User: What surface does my minibinder cover on this transposase, or what may be one domain of it?
Target: MGPEQASELQRRYARRAGPIGLTVEELDFEHFPAKNGFPGIPVKAWIRFPNCAELVDGEVYAWTAKAVEVTWKDGPVTYRTWVWSSAVTRREEMMDRNLGERVKRDSNTE
Starting binder: QYKYPEVFKLEIKNAKLFSKLIDLAEELEEIAKKYDEKAKPVIYFTSGPGGDKLRAKIEIKPKNEKILKKWKKIVKKKLKEILKENQ

In silico complex, binder last:
Amino acid sequence: MGPEQASELQRRYARRAGPIGLTVEELDFEHFPAKNGFPGIPVKAWIRFPNCAELVDGEVYAWTAKAVEVTWKDGPVTYRTWVWSSAVTRREEMMDRNLGERVKRDSNTE
Amino acid sequence: QYKYPEVFKLEIKNAKLFSKLIDLAEELEEIAKKYDEKAKPVIYFTSGPGGDKLRAKIEIKPKNEKILKKWKKIVKKKLKEILKENQ
Repeated sequence: MGPEQASELQRRYARRAGPIGLTVEELDFEHFPAKNGFPGIPVKAWIRFPNCAELVDGEVYAWTAKAVEVTWKDGPVTYRTWVWSSAVTRREEMMDRNLGERVKRDSNTE
Repeated sequence: QYKYPEVFKLEIKNAKLFSKLIDLAEELEEIAKKYDEKAKPVIYFTSGPGGDKLRAKIEIKPKNEKILKKWKKIVKKKLKEILKENQ
């Protein structure tokens, strides 16, 4: 087993404990109500796992004033993970540069 | 196409259970493709709201009621096996 295979095995173990999202207390929906939107906003998001973090491509369909729920896929599984908005940046679609100018910074740190 | 009636919900408390549920998801996707190329079982892992706990939600979006009954049996059987091993 080479070093690269050993490192991959470590990441698989860490990820298999599942992603860690914001708590009910952190989200505080009573004071920061969630909103939903369609179509999803394409994003890159830092997702925490027990022993690592990974930058994933996902979409945002739900958010509050300070947090977003990122929908992202890994193989046959779809994950939904609440993160602080500061952990998320928009993904630009290659074909539509003007979309970035029209869509405000709802899913960005601003 | 439309709604799916069966939902299995469980809390994931350890990495071994999580790993076996990932394996289950891969297996169910393969099985679904054999029966109905348009059927798309949907398996979610979610950590919010309540985000410090990971939950699995297994939703089955079948083409019709007959396929739904087949998949419910398969999912229940395999889920029982996984839970039995992790007691």

Expert: It covers a target strand running from V77 to R80, the preceding P76, and a helix end and loop from R15 to L22. The binder's second strand pairs with the target strand, while its first helix rests against R16, A17 and P76. All structures and binding outcomes here are predicted, and none is measured.

User: Binder F45, in the second strand, packs on target V77 and Y79 and makes backbone hydrogen bonds with T78 and R80. Suppose it becomes F45L. Is that an upgrade?

Expert: No, the prediction is more of a wash, so the parent, meaning the best design so far, stays. Leucine keeps the same packing partners and backbone bonds, suggesting that this hydrophobic site doesn't require a ring.

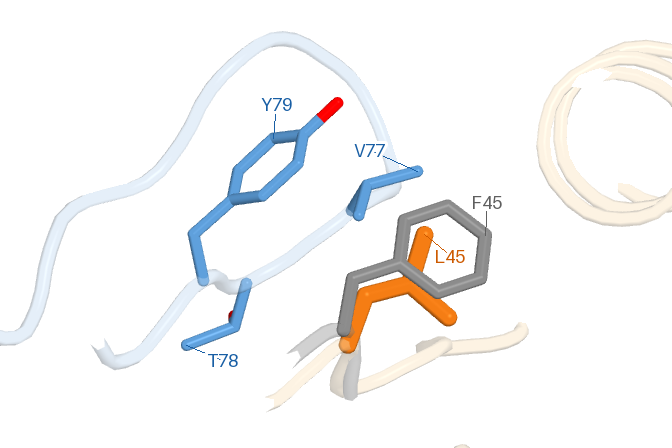
F45L beside target V77, T78 and Y79, with the old side chain gray, the new one orange and target residues blue. The close-ups each come from a single predicted structure, whose polar contacts are dashed; the discussion ignores those that don't recur across predictions.

User: On the same strand, binder I43 makes a backbone hydrogen bond with target T78. Does I43V improve binding?

Expert: No, it's predicted to be roughly neutral, and I43 stays. Valine also suits strands and keeps the bond, which uses no side-chain atoms.

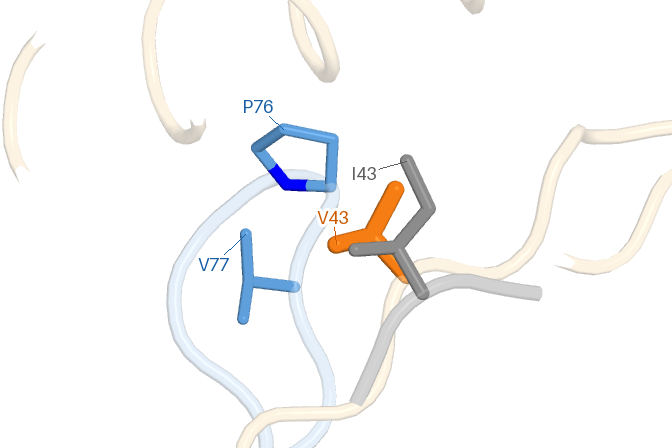
I43V with target P76 and V77.

User: Binder F18, in the first helix, lies against target R15, R16, A17, G18 and Y79. Is F18I a gain or a loss?

Expert: Seemingly neither in the predictions, and F18 stays. This design has no reliable pose, so I can't say whether isoleucine covers the same patch.

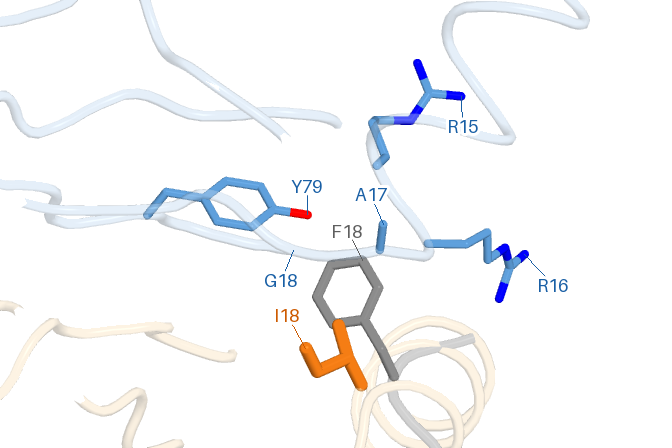
F18I with target R15 through G18 and Y79.

User: Back at binder I43 and its backbone bond with target T78, would I43H be worth keeping?

Expert: Not especially; predicted binding barely changes. Histidine only grazes P76 and T78, and the backbone bond is no longer evident. The contacts don't explain why that costs so little.

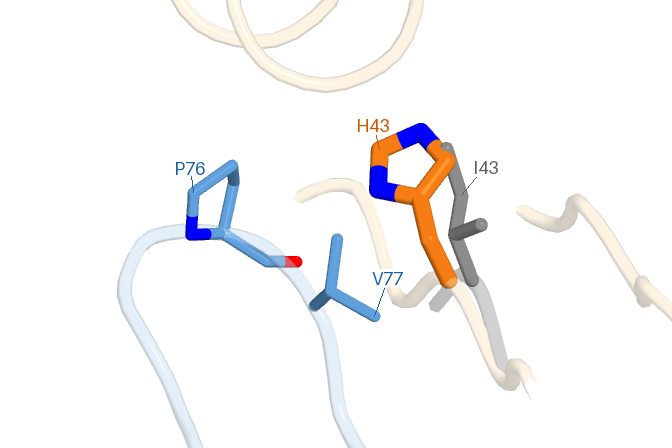
I43H with target P76 and V77.

User: Binder A25, in the first helix, packs on target P76. Suppose someone swaps in A25Y. An upgrade?

Expert: No, a predicted downgrade, so alanine stays. No dependable pose emerges, but tyrosine may be too bulky where the helix approaches the proline.

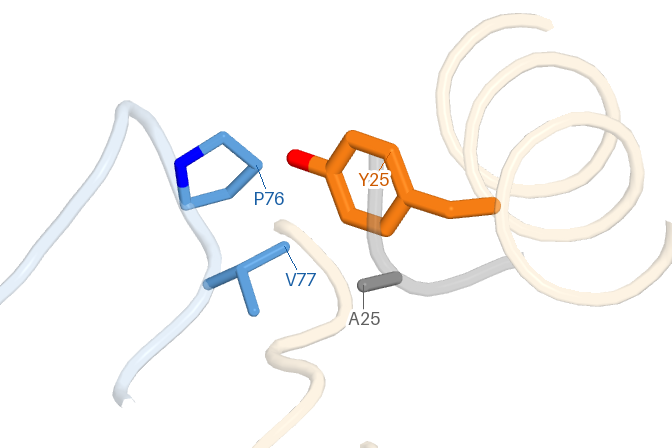
A25Y with target P76 and V77.

User: Binder A15, earlier in that helix, touches target A17. Does A15K improve binding?

Expert: No, it's computed to be about neutral and isn't carried forward. The design's placement is uncertain, leaving lysine's contacts unknown.

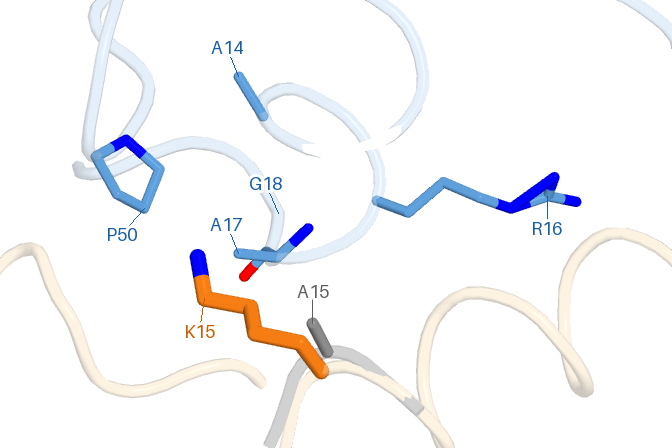
A15K laid onto the parent's pose, near target A14, R16, A17, G18 and P50.

User: Is I43Q, again at the binder residue whose backbone bonds with target T78, a gain or a loss?

Expert: Seemingly a loss in the predictions, so I43 remains. There is no trustworthy pose to explain it. Polarity alone is an unconvincing reason, since histidine is tolerated.

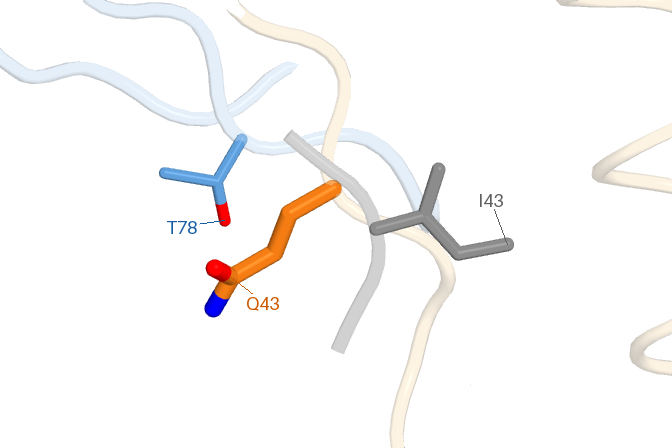
I43Q with target T78.

User: Would I43A, trimming that same side chain to a methyl group, be worth adopting?

Expert: Not especially; expected binding hardly moves, and the parent stands. The pose is again uncertain, though the outcome suggests that isoleucine's bulk contributes little in this parent.

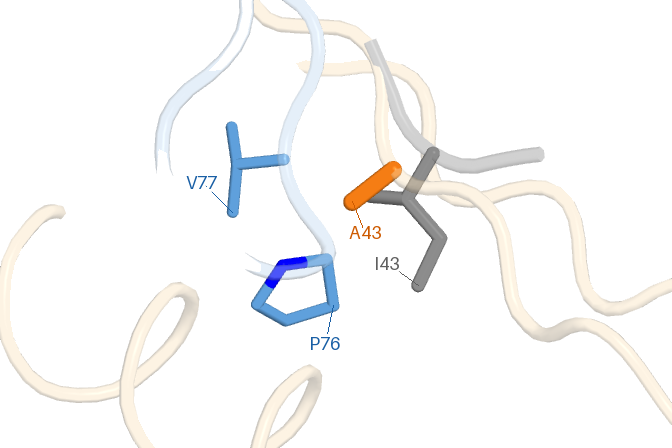
I43A with target P76 and V77.

User: Binder E29, a helical turn beyond A25, also packs on target P76. Suppose it becomes E29N. Is that an upgrade?

Expert: Yes, a predicted upgrade, and this design becomes the parent. Asparagine only brushes P76, and binder I22 loses its contact with target V77, so extra packing doesn't account for the gain. A shorter, uncharged side chain may sit more comfortably beside the nonpolar proline ring.

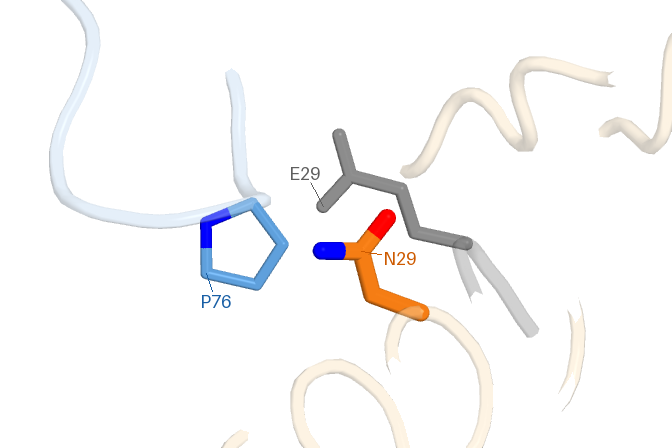
E29N with target P76.

User: In the binder's second strand, V42 has no consistent target contact, while Y44 packs on target T78 and R80. Does V42S/Y44T improve binding?

Expert: Yes, according to the prediction, and both substitutions enter the parent. S42 still makes no regular contact, and T44 packs on T78 and R80 as tyrosine does. Threonine's branched side chain favors strands and might steady the pairing, but neither substitution is tried alone, so the credit can't be divided.

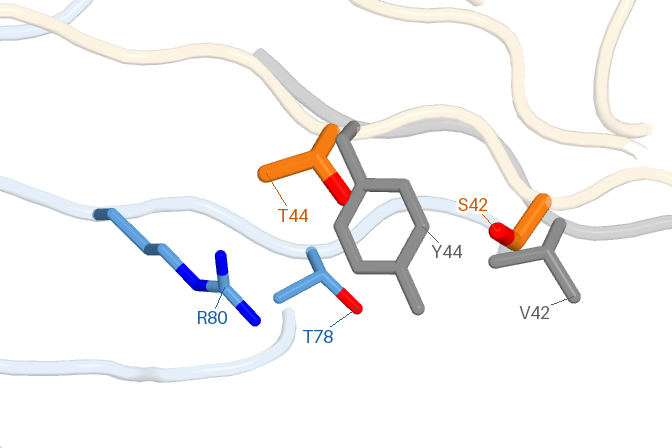
V42S/Y44T with target T78 and R80.

User: Binder A25 still packs on target P76. In this newer parent, is A25Y a gain or a loss?

Expert: Seemingly a loss again in the predictions, and alanine stays. This time tyrosine can be placed, and it packs on P76 without finding another partner. With two parents agreeing, the likely reading is that this spot suits a small side chain better than a large ring.

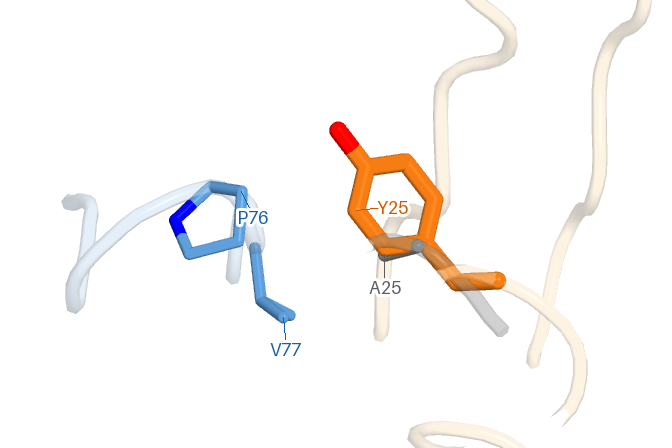
A25Y in the newer parent, with target P76 and V77.

User: Binder I43 now packs on target V77 as well as bonding with the T78 backbone. Would I43L be worth keeping?

Expert: Not especially; modelled binding is about the same, so I43 remains. Leucine preserves both contacts. Taken together, the substitutions here suggest a position fairly indifferent to side-chain shape, with glutamine an unexplained exception.

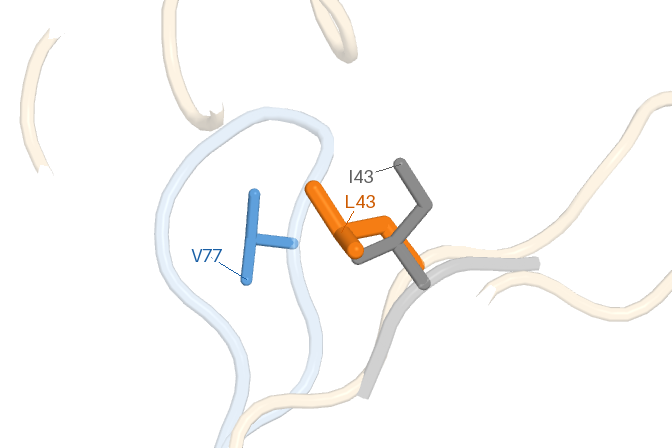
I43L with target V77.

User: Binder S47 sits in the loop after that strand. In this parent it hydrogen bonds to target T81 and the P19 backbone, and makes backbone-to-backbone bonds with R80 and W82. Suppose someone swaps in S47T. An upgrade?

Expert: Yes, a computed upgrade, and it becomes the parent. Threonine packs on P19, G21 and T81, keeping only the R80 backbone bond. Nearby, binder P49 loses its packing on target V24, and binder G50 its backbone bond with target L22. The added methyl group may fill the space between the target's loop and strand well enough to outweigh those losses.

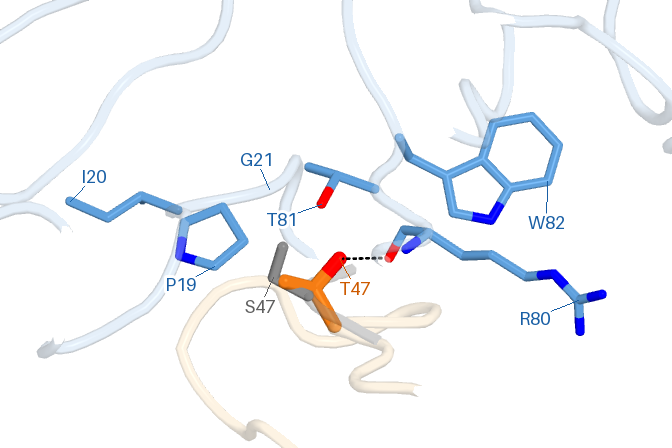
S47T with target P19, I20, G21, R80, T81 and W82.

User: With binder T47 now packed against target P19, G21 and T81, does T47Q improve binding?

Expert: No, it makes predicted binding far worse, and threonine stays. Glutamine keeps the R80 bond and hydrogen bonds to the backbones of P19 and G21, but the packing disappears, as does a backbone bond between binder G51 and target G21. Its length probably disturbs the fit between the two loops. Both serine and glutamine offer more hydrogen bonds than threonine, so compact packing seems to matter more here.

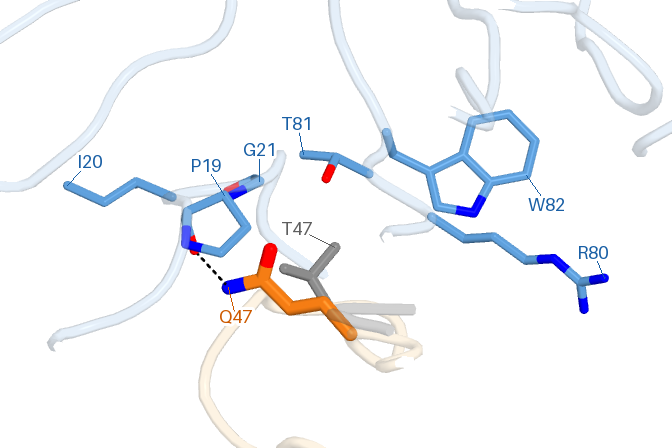
T47Q with target P19, I20, G21, R80, T81 and W82.

User: Binder S19, in the first helix, hydrogen bonds through its backbone to target R16. Is S19Q a gain or a loss?

Expert: Seemingly a gain in the predictions, and it joins the parent. Glutamine packs on R16 in place of that bond. Its longer side chain can plausibly lie along the arginine, and it also tends to favor a helix more than serine does.

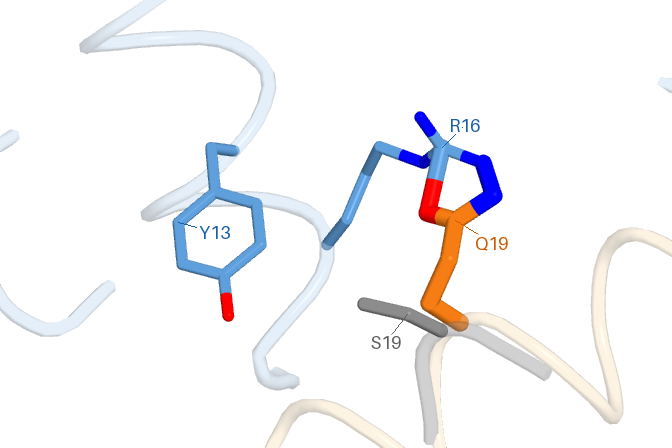
S19Q with target Y13 and R16.

User: Binder D52, in the loop before the third strand, has no lasting target contact. If D52R is adopted, is it worth keeping?

Expert: No, predicted binding declines, so aspartate stays. Arginine barely reaches target I20, and binder T47 gains packing on I20, which doesn't explain the decline. Reversing the charge might be unfavorable against a surface carrying R15, R16 and R80, though no direct repulsion from R52 appears.

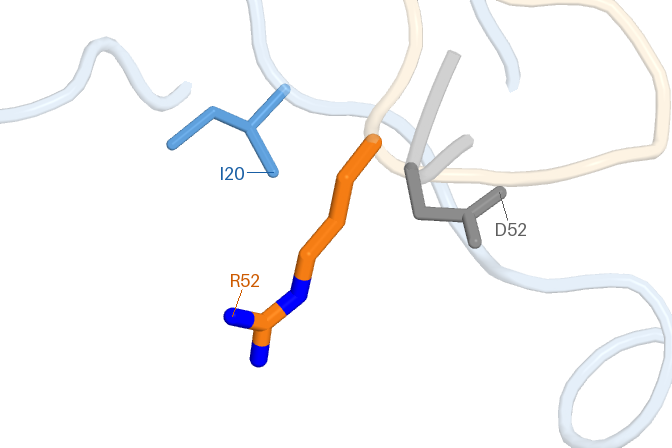
D52R with target I20.

User: Which design is best overall?

Expert: The one carrying S19Q/E29N/V42S/Y44T/S47T. It is predicted to bind far better than the starting design, with a confidently modelled interface.
Final binder: QYKYPEVFKLEIKNAKLFQKLIDLAEELNEIAKKYDEKAKPSITFTTGPGGDKLRAKIEIKPKNEKILKKWKKIVKKKLKEILKENQ

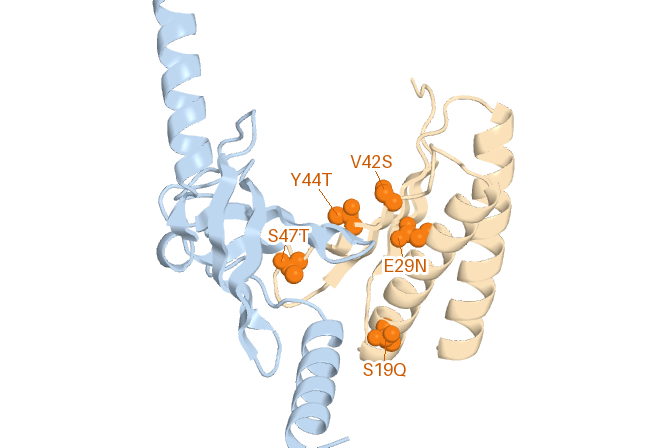
The final complex, with the target pale blue, the binder pale orange and side chains that differ from the start as orange spheres.

User: What does this target want from a binder?

Expert: The predictions favor a strand paired with the target's, with binder positions 43, 45 and 47 making backbone bonds to T78 and R80. Position 45 suits a hydrophobic side chain, phenylalanine or leucine, over V77 and Y79, while 43 accepts several kinds. Serine at 42 and threonine at 44 are favored as a pair. At 47, compact threonine against target P19 and T81 does best of those tried. Beyond it, binder P49 packs on target V24 and F29, G51 bonds with the L22 backbone, and L54 rests on P19.

Along the binder's helix, the favored design has F18 covering target R16 to G18 and Y79, glutamine at 19 against R16, and small alanine at 25 beside P76, with asparagine preferred to glutamate at 29. The predictions argue against tyrosine at 25, glutamine at 43, arginine at 52 and, most strongly, glutamine at 47.